# Walking a nanobody across the surface of an HTH domain

The target is the HTH domain-containing protein from a Chloroflexota bacterium, possibly one domain of a longer sequence.

Target sequence: MARDTIRAVRLVYLYDLLKQEPQSIRDLALQCGVSNDTITRDLVDLQLAPMCLRLRALDGRWTVAEERDG

Starting nanobody, numbered sequentially along the chain: QVQLVETGGGLVQPGGSLRLSCTASGFNSTGYWRTWYRQAPGKQRELVAVISSDSSYTNYTDSVRGRFTISRDNTKNMVYLQMNSLKPEDTAVYYCNVFDSDSWGQGTQVTVSS

Predicted complex (target, then binder):
Amino acid sequence: MARDTIRAVRLVYLYDLLKQEPQSIRDLALQCGVSNDTITRDLVDLQLAPMCLRLRALDGRWTVAEERDG
Amino acid sequence: QVQLVETGGGLVQPGGSLRLSCTASGFNSTGYWRTWYRQAPGKQRELVAVISSDSSYTNYTDSVRGRFTISRDNTKNMVYLQMNSLKPEDTAVYYCNVFDSDSWGQGTQVTVSS
């Protein structure tokens, strides 16, 4: 299976997890079965093109920011 | 108490260059991913650039790609943003941070105007 396909599935899963509740990088990494650095790169890339998600961190937990706050 | 201090901002003409610097005190930031964000008046703070702890990964928002370069010097606990070909749209307060942090410094003002 191509790396881009595996990552695309993980990015969708991450977005779903972040919409449900704020989560730490460590918890996201455990749930996705990848390293903390992999999750960190994913969170960066989700905020940039093409996804351009509005993410925020508070007390070490990440979540999707309210769209109207933009 | 962790403190982040941004320096290097100023007034510059379109097409000009600035180099921003970030000092961190109160902790060793060498194991952390480092970021630059910016906030223009009336807008949300946006991610501009990121660099991994070992500098093997960098990324940028599309509007600055090819013009801005993030770098770090772990021996000095410093992070930099080299900004070239500056445009009026780059006018903002620029903030550095450690990835995963919600603590912000005062930032440094960059103004690009003729």

Both the structures and the outcomes described here are computed, not measured; they are what a structure prediction model expects, and real binding may differ.

## 1. V50Y, F99V and D100E

Binding to the target was assessed for the V50Y, F99V, D100E mutant; it was predicted to bind far more strongly than the starting design, and it became the running best. In CDR2, Val50 had only packed on the target's Val44, whereas Tyr50 also reached Asp45 and Leu48 and hydrogen-bonded to Asp45. In CDR3, Val99 kept Thr40 and Trp62 but gave up Ile25, Leu43 and Val44. Glu100 still packed on Ile25 but lost Asp100's hydrogen bond to Trp62. The larger, polar-tipped Tyr50 may have helped, but the three mutations came together and the credit cannot be divided.

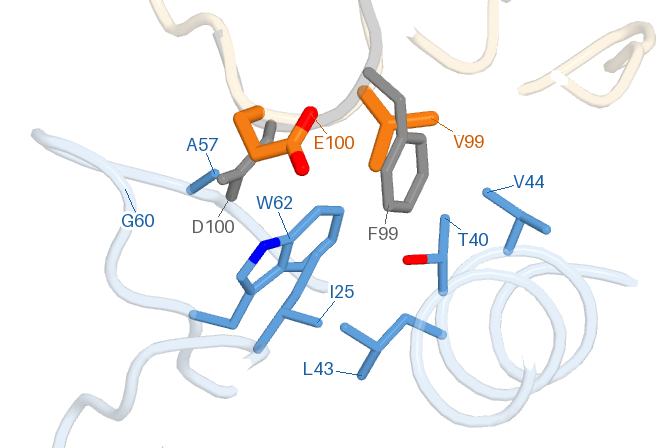
F99V and D100E in close-up, with the old side chains gray, the new ones orange and the target's residues, including Ile25, Thr40 and Trp62, blue. In every panel, a dashed line is a polar contact in that particular model; the discussion ignores those that don't recur across predictions.

## 2. W33A and E100D

Consider W33A with E100D, a pair predicted to worsen binding greatly, so the running best stayed. Trp33, in CDR1, had covered the target's Asp37, Thr40, Arg41 and Val44 and hydrogen-bonded to Asp37. Alanine has neither the ring nor the polar group to do this. The model could not settle on a placement for the mutant, so it offers no new contacts to read. Losing the large aromatic side chain is a likely cause, though the shorter acid at position 100 changed too.

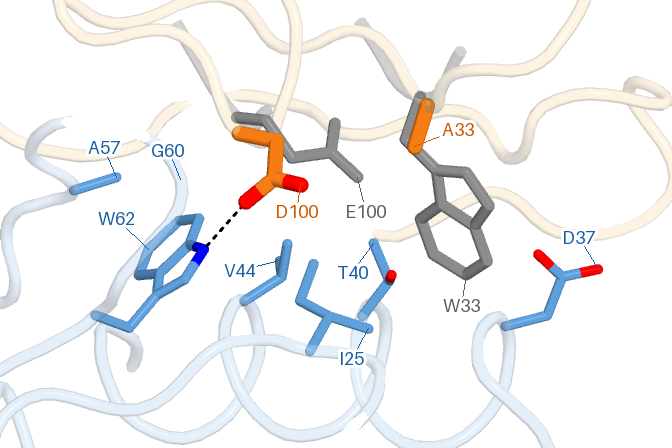
W33A and E100D in close-up, near the target's Asp37, Thr40, Val44 and Ile25.

## 3. Y57Q and E100V

Relative to the running best, the Y57Q, E100V mutant was predicted to bind far worse, and it was not carried forward. Tyr57, in CDR2, had packed on the target's Arg41; Gln57 only grazed it. Glu100 had packed on Ile25, while Val100 lost that contact and made only a glancing one with Gly60. Glutamine lacks an aromatic ring to lay against Arg41, which may explain part of the loss, but the two mutations were not separated.

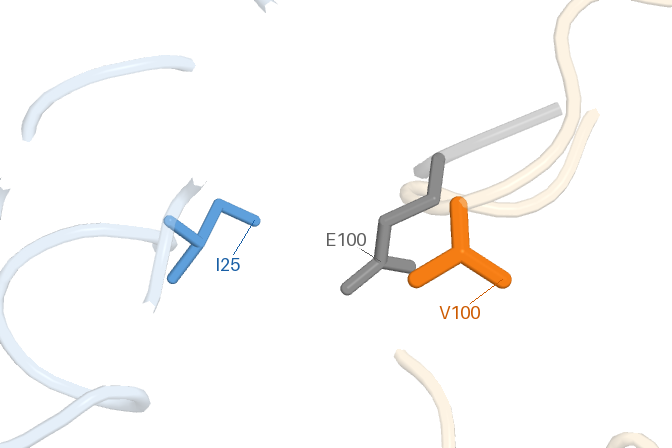
E100V in close-up, with the target's Ile25.

## 4. W33F, Y50V and V99L

Binding to the target was assessed for the W33F, Y50V, V99L mutant; it was predicted to bind far less strongly than the running best, which was kept. Phe33 retained an aromatic ring but could not make Trp33's side-chain hydrogen bond to the target's Asp37. Val50 likewise could not replace Tyr50's bond to Asp45. Losing both polar contacts may have mattered, but the model gave no dependable pose, and the part played by Leu99 is unclear.

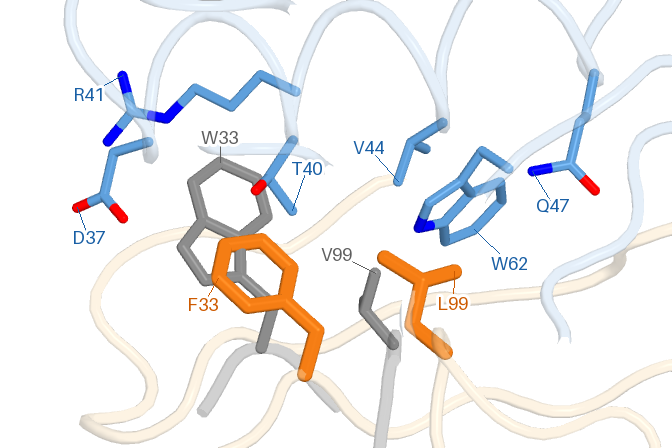
W33F and V99L in close-up, with the target's Asp37, Thr40, Arg41, Val44 and Trp62 among the residues drawn.

## 5. Y57F, N59Y and D102I

Consider Y57F, N59Y and D102I together, which were predicted to worsen binding greatly; the running best stood. Before the change, Tyr57 packed on the target's Arg41, Asn59 hydrogen-bonded to Asp45 and packed on Leu48, and Asp102, late in CDR3, packed on Ala57. No trustworthy arrangement replaced these contacts. Tyrosine is much bulkier than asparagine and may not have fitted at position 59, but nothing here shows which mutation did the damage.

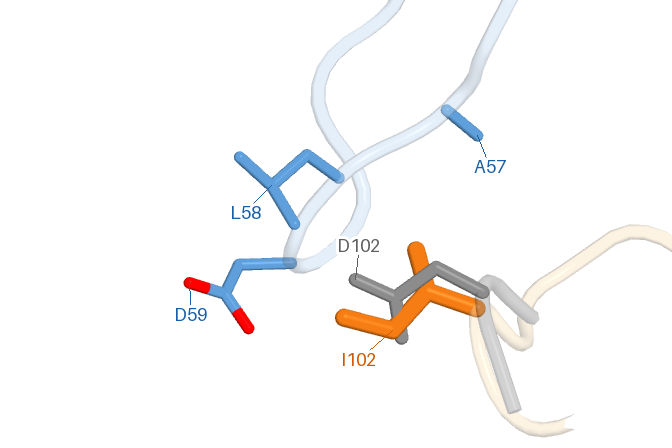
D102I in close-up, the mutant laid onto the earlier design's pose, with the target's Ala57, Leu58 and Asp59.

## 6. Y50T, Y57G and D102Y

Relative to the running best, the Y50T, Y57G, D102Y mutant was predicted to bind far worse, and it was set aside. Two CDR2 tyrosines were lost at once: Tyr50, which had touched the target's Val44, Asp45 and Leu48, and Tyr57, which had packed on Arg41. Threonine is much smaller and glycine has no side chain, so lost contact area is a plausible reason. With no reliable pose, the effect of Tyr102 could not be judged.

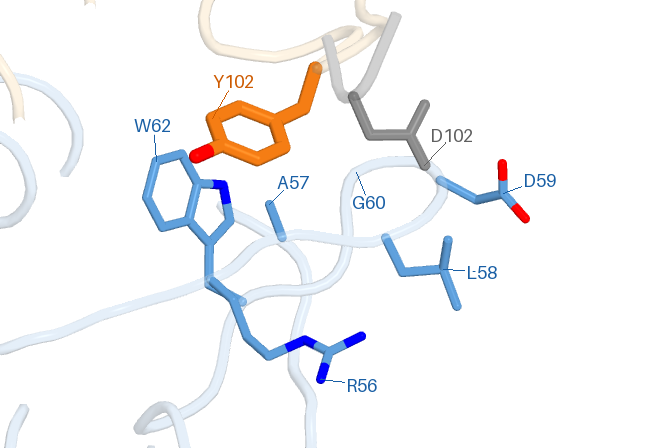
D102Y in close-up, near the target's Arg56, Ala57, Leu58, Asp59 and Trp62.

## 7. T30S

Binding to the target was assessed for the T30S mutant; it was predicted to bind about as strongly as the running best, which stayed unchanged. Position 30 is in CDR1, but neither Thr30 nor Ser30 held a steady contact with the target. Threonine and serine both carry a hydroxyl and differ by one methyl group, so a small change away from the interface would be expected to matter little.

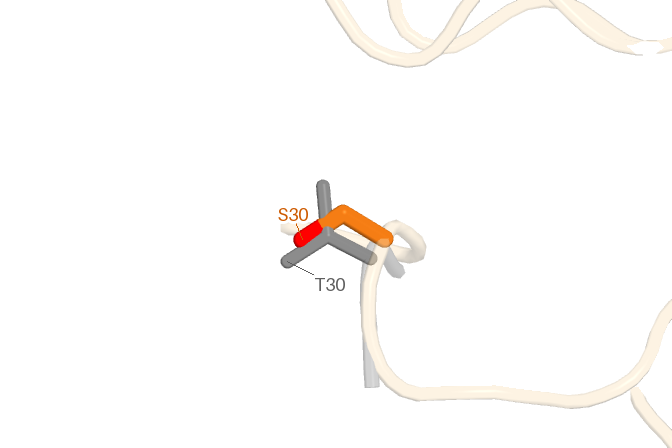
T30S in close-up, with no target residue close enough to be drawn.

## 8. W33Y and Y50V

Consider W33Y with Y50V, which was predicted to worsen binding greatly and was not kept. This time the pose could be read. Tyr33 hydrogen-bonded to the target's Asp37 and Arg41 and still packed on Asp37, Thr40 and Arg41, but it no longer reached Val44. Val50 kept Val44 and lost Asp45 and Leu48. Tyr57 gained a hydrogen bond to Asp45, which evidently did not compensate. The likely cost was the smaller contact surface at both positions.

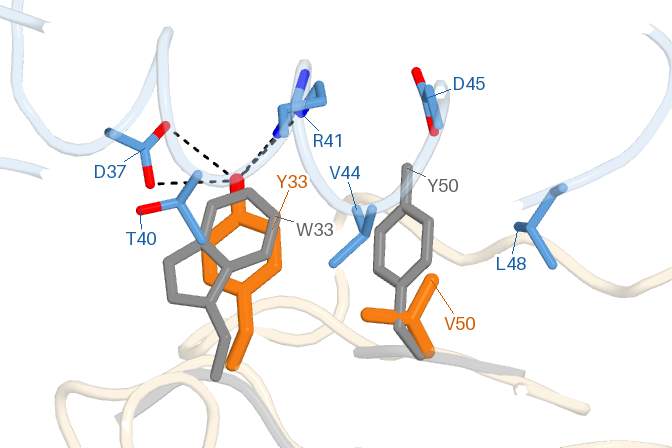
W33Y and Y50V in close-up, with the target's Asp37, Thr40, Arg41, Val44, Asp45 and Leu48.

## 9. Y57I, V99P and E100Q

Relative to the running best, the Y57I, V99P, E100Q mutant was predicted to bind worse, and the running best remained. The direct contacts survived: Ile57 packed on the target's Arg41, Pro99 on Thr40 and Trp62, and Gln100 on Ile25. Pro99 even added a backbone hydrogen bond to Trp62, and the binder's Tyr37 packed on Gln47. The losses were elsewhere, as Trp33 let go of Val44 and Asn59 lost its hydrogen bond to Asp45. These may account for the predicted drop, but the mutation behind them is unknown.

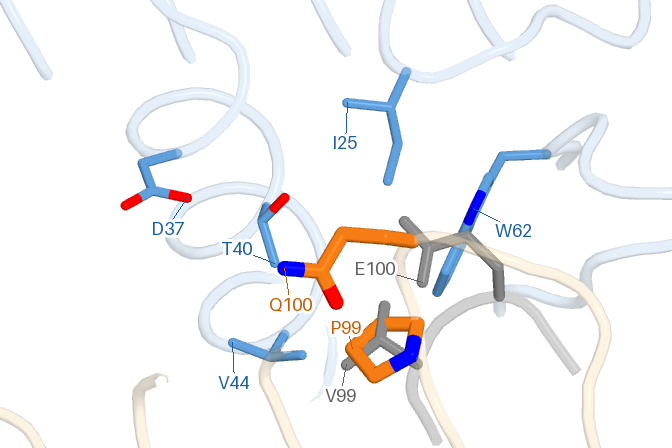
V99P and E100Q in close-up, with the target's Ile25, Asp37, Thr40, Val44 and Trp62.

## 10. Y57Q and N59H

Binding to the target was assessed for the Y57Q, N59H mutant; it was predicted to bind far less strongly than the running best, which was retained. These CDR2 neighbors had met the target's Arg41 through Tyr57, and Asp45 and Leu48 through Asn59. The model found no convincing pose for the new pair. Gln57 again lacked the aromatic ring, a possible weakness, but the contacts cannot say whether His59 was also harmful.

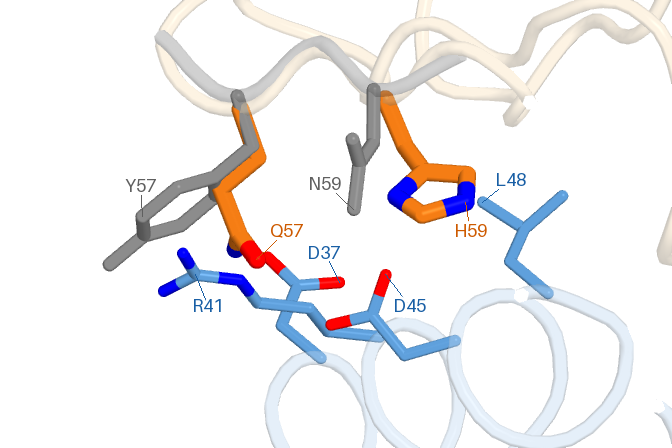
Y57Q and N59H in close-up, the mutant laid onto the earlier design's pose, with the target's Asp37, Arg41, Asp45 and Leu48.

## 11. Y57H and D102W

Consider Y57H with D102W, which was predicted to improve binding and became the running best. His57 kept the packing on the target's Arg41 and added a hydrogen bond to it. Where Asp102 had packed only on Ala57, Trp102 covered Leu55, Arg56, Ala57 and Trp62. The binder's Gln44 also hydrogen-bonded to the backbone of Glu67, while Glu100 came close to Asp37, a pairing of like charges. The broad aromatic surface of Trp102 probably helped, though His57 arrived with it.

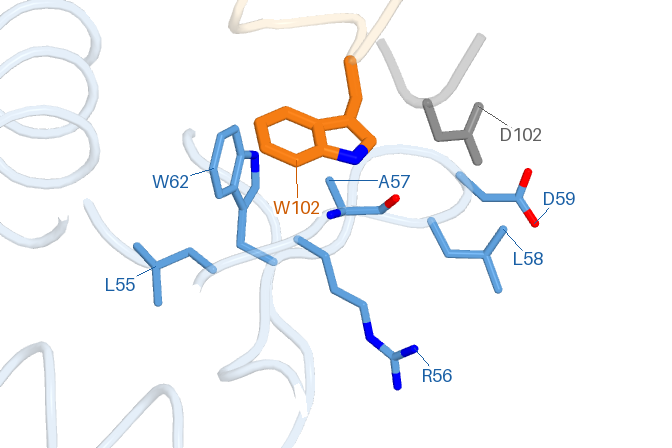
D102W in close-up, with the target's Leu55, Arg56, Ala57, Leu58, Asp59 and Trp62.

## 12. Y50I, S53R and E100T

Relative to the running best, the Y50I, S53R, E100T mutant was predicted to bind far worse, so it went no further. Isoleucine is greasy enough to face the target's Val44, but it cannot form Tyr50's hydrogen bond to Asp45, a likely handicap. Ser53, also in CDR2, had only brushed Asp37, and Glu100 had packed on Ile25. No steady pose emerged, so the effects of Arg53 and Thr100 remain unexplained.

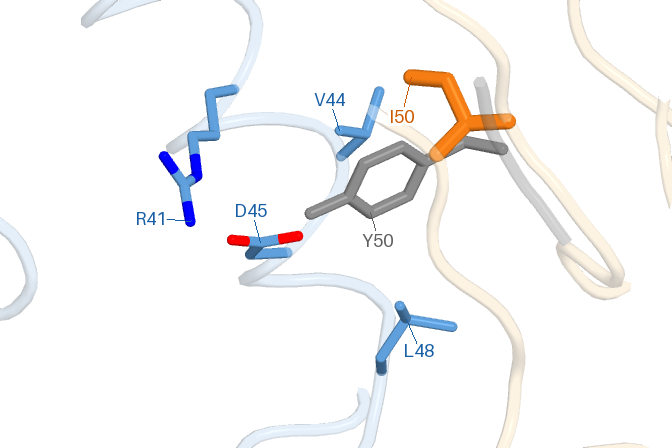
Y50I in close-up, with the target's Arg41, Val44, Asp45 and Leu48.

## 13. Y50T, E100Y and W102E

Binding to the target was assessed for the Y50T, E100Y, W102E mutant; it was predicted to bind far less strongly than the running best, which held its place. Trp102 had spread over the target's Leu55, Arg56, Ala57 and Trp62, and Tyr50 over Val44, Asp45 and Leu48. Glutamate and threonine offer much less nonpolar surface, which may be why the model lost its confident pose. Tyr100 removed a like charge near Asp37, but any benefit was not visible.

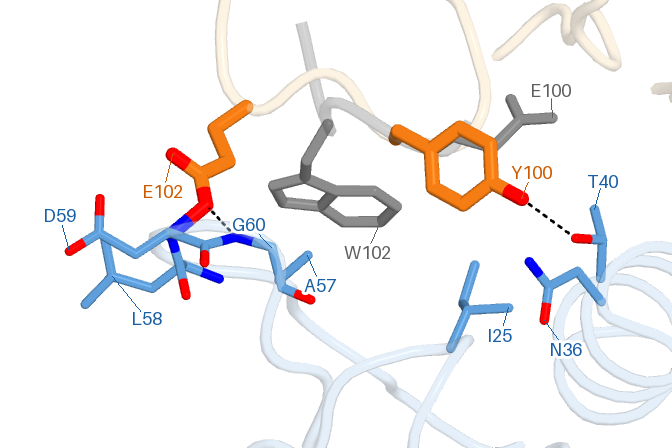
E100Y and W102E in close-up, with the target's Ile25, Thr40, Ala57, Leu58 and Asp59 among the residues drawn.

## 14. W33N

Consider W33N, a single mutation predicted to worsen binding greatly; the running best was unchanged. Asn33 packed only on the target's Thr40, losing Trp33's contacts with Asp37, Arg41 and Val44 and its hydrogen bond to Asp37. Damage also appeared at a distance: Tyr50 lost its contacts with Asp45, and Gln44 lost its bond to the backbone of Glu67. Because nothing else was mutated, the predicted loss can be traced to position 33, probably because asparagine is too small to replace the indole ring.

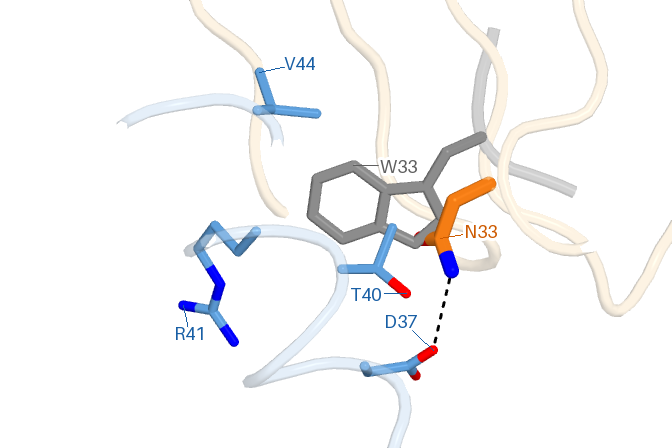
W33N in close-up, with the target's Asp37, Thr40, Arg41 and Val44.

## 15. Y50V

Relative to the running best, the Y50V mutant was predicted to bind worse, and Tyr50 was kept. Val50 still packed on the target's Val44 but lost Asp45 and Leu48, along with the hydrogen bond to Asp45. Trp33 also let go of Val44, and His57 lost its hydrogen bond to Arg41. Glu100 gained packing on Thr40 and was no longer close to Asp37. Standing alone, this mutation suggests that the size and polar group of tyrosine were useful here.

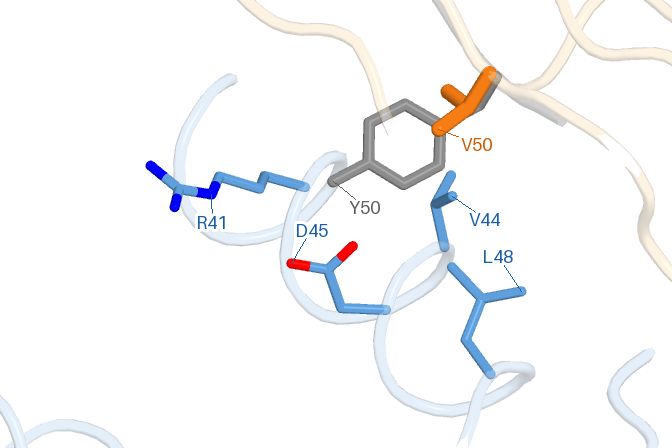
Y50V in close-up, with the target's Arg41, Val44, Asp45 and Leu48.

## 16. W33N and V99Y

Binding to the target was assessed for the W33N, V99Y mutant; it was predicted to bind far less strongly than the running best, which was kept. Val99 had packed on the target's Thr40, Val44 and Trp62. Whether Tyr99 could do the same is unknown, since the model gave no reliable pose. Asn33 had already been predicted costly by itself, so it is a sufficient explanation, and position 99 cannot be judged from this pair.

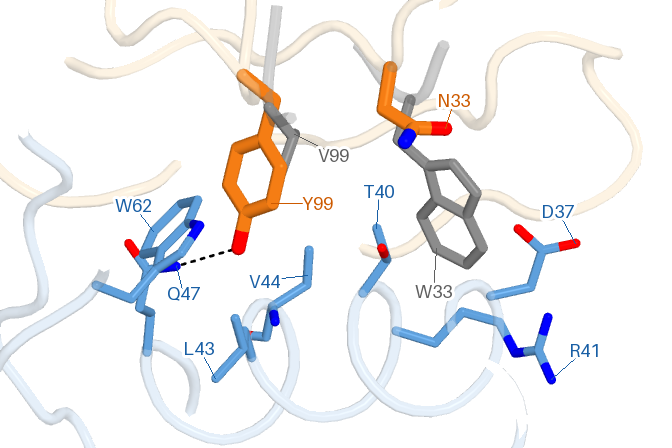
W33N and V99Y in close-up, with the target's Asp37, Thr40, Arg41, Val44 and Trp62 among the residues drawn.

## 17. T35S

Consider T35S, which was predicted to improve binding and became the running best. Thr35, at the end of CDR1, had only skimmed the target's Val44, and Ser35 made no steady contact at all. The one gain was elsewhere, where Glu100 now packed on Thr40 as well as Ile25. Serine is slightly smaller, which may have let neighboring parts of the binder settle differently, but the contacts do not really explain the predicted improvement.

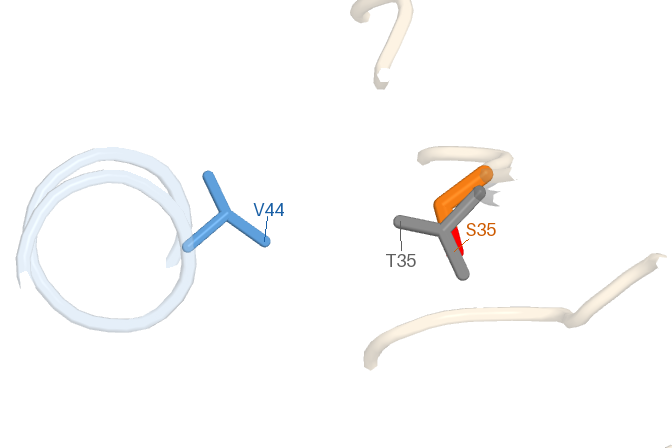
T35S in close-up, with the target's Val44.

## 18. H57Y, V99L and W102D

Relative to the running best, the H57Y, V99L, W102D mutant was predicted to bind far worse, and the running best stayed. Tyr57 still packed on the target's Arg41 but lost the hydrogen bond made by His57. Leu99 kept Val44 and Trp62. The starkest change was at position 102, where Asp102 merely grazed Ala57 and Leu58 in place of tryptophan's broad contact. That lost aromatic surface is the likeliest reason, although the mutations were not tested apart.

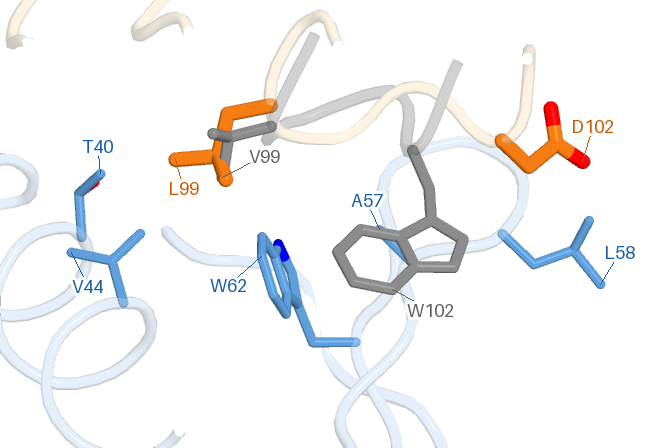
V99L and W102D in close-up, the old binder laid onto the new pose, with the target's Thr40, Val44, Ala57, Leu58 and Trp62.

## 19. W33R, H57D and N59K

Binding to the target was assessed for the W33R, H57D, N59K mutant; it was predicted to bind far less strongly than the running best, which was left in place. The three mutated residues had met the target's Asp37, Thr40, Arg41 and Val44 (Trp33), Arg41 (His57), and Asp45 and Leu48 (Asn59). Asp57 and Lys59 each carried a charge opposite to a nearby target residue, yet no confident pose resulted. Loss of the aromatic Trp33 is the most likely culprit.

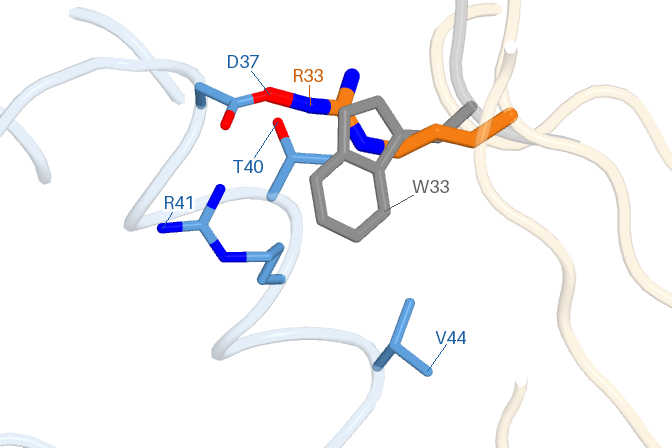
W33R in close-up, with the target's Asp37, Thr40, Arg41 and Val44.

## The best design and what this target wants

The design predicted to be best overall was the T35S mutant, which also carried V50Y, F99V, D100E, Y57H and D102W.

Final nanobody: QVQLVETGGGLVQPGGSLRLSCTASGFNSTGYWRSWYRQAPGKQRELVAYISSDSSHTNYTDSVRGRFTISRDNTKNMVYLQMNSLKPEDTAVYYCNVVESWSWGQGTQVTVSS

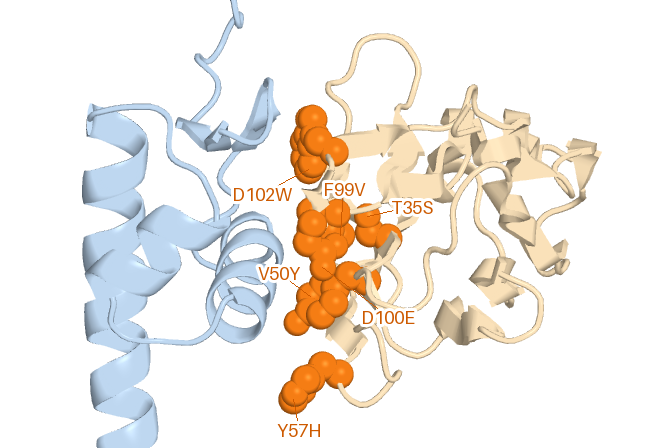
The whole final complex, with the target pale blue, the binder pale orange and the side chains that differ from the start shown as orange spheres.

The predictions favor a binder that lays aromatic side chains with some polar character across the target's helical residues Asp37 to Asp45, and a second aromatic surface over the strand residues Leu55 to Trp62.

Position 33 has the clearest case: keep tryptophan. Asparagine alone was predicted to be very costly, and every mutant with alanine, phenylalanine, tyrosine or arginine there was also predicted to be far worse, though in company. Position 50 favors tyrosine, which meets Val44, Asp45 and Leu48. Valine alone was predicted to be worse, and threonine and isoleucine appeared only in combinations predicted to fail.

At position 102, tryptophan is favored for its broad nonpolar contact, and acidic side chains look like poor substitutes, but it was never tested alone. Histidine at position 57 suits Arg41, with the same caution. Asn59, which bonds to Asp45, is best left alone, since each mutant that changed it was predicted to be far worse, always with other mutations present.

Val99 and Glu100 are sensible to keep, though their replacements were always tested in combinations. Glu100 sits close to Asp37, so it may not be ideal. Ser35 is favored for reasons the contacts do not show, and position 30 appears free to vary between threonine and serine.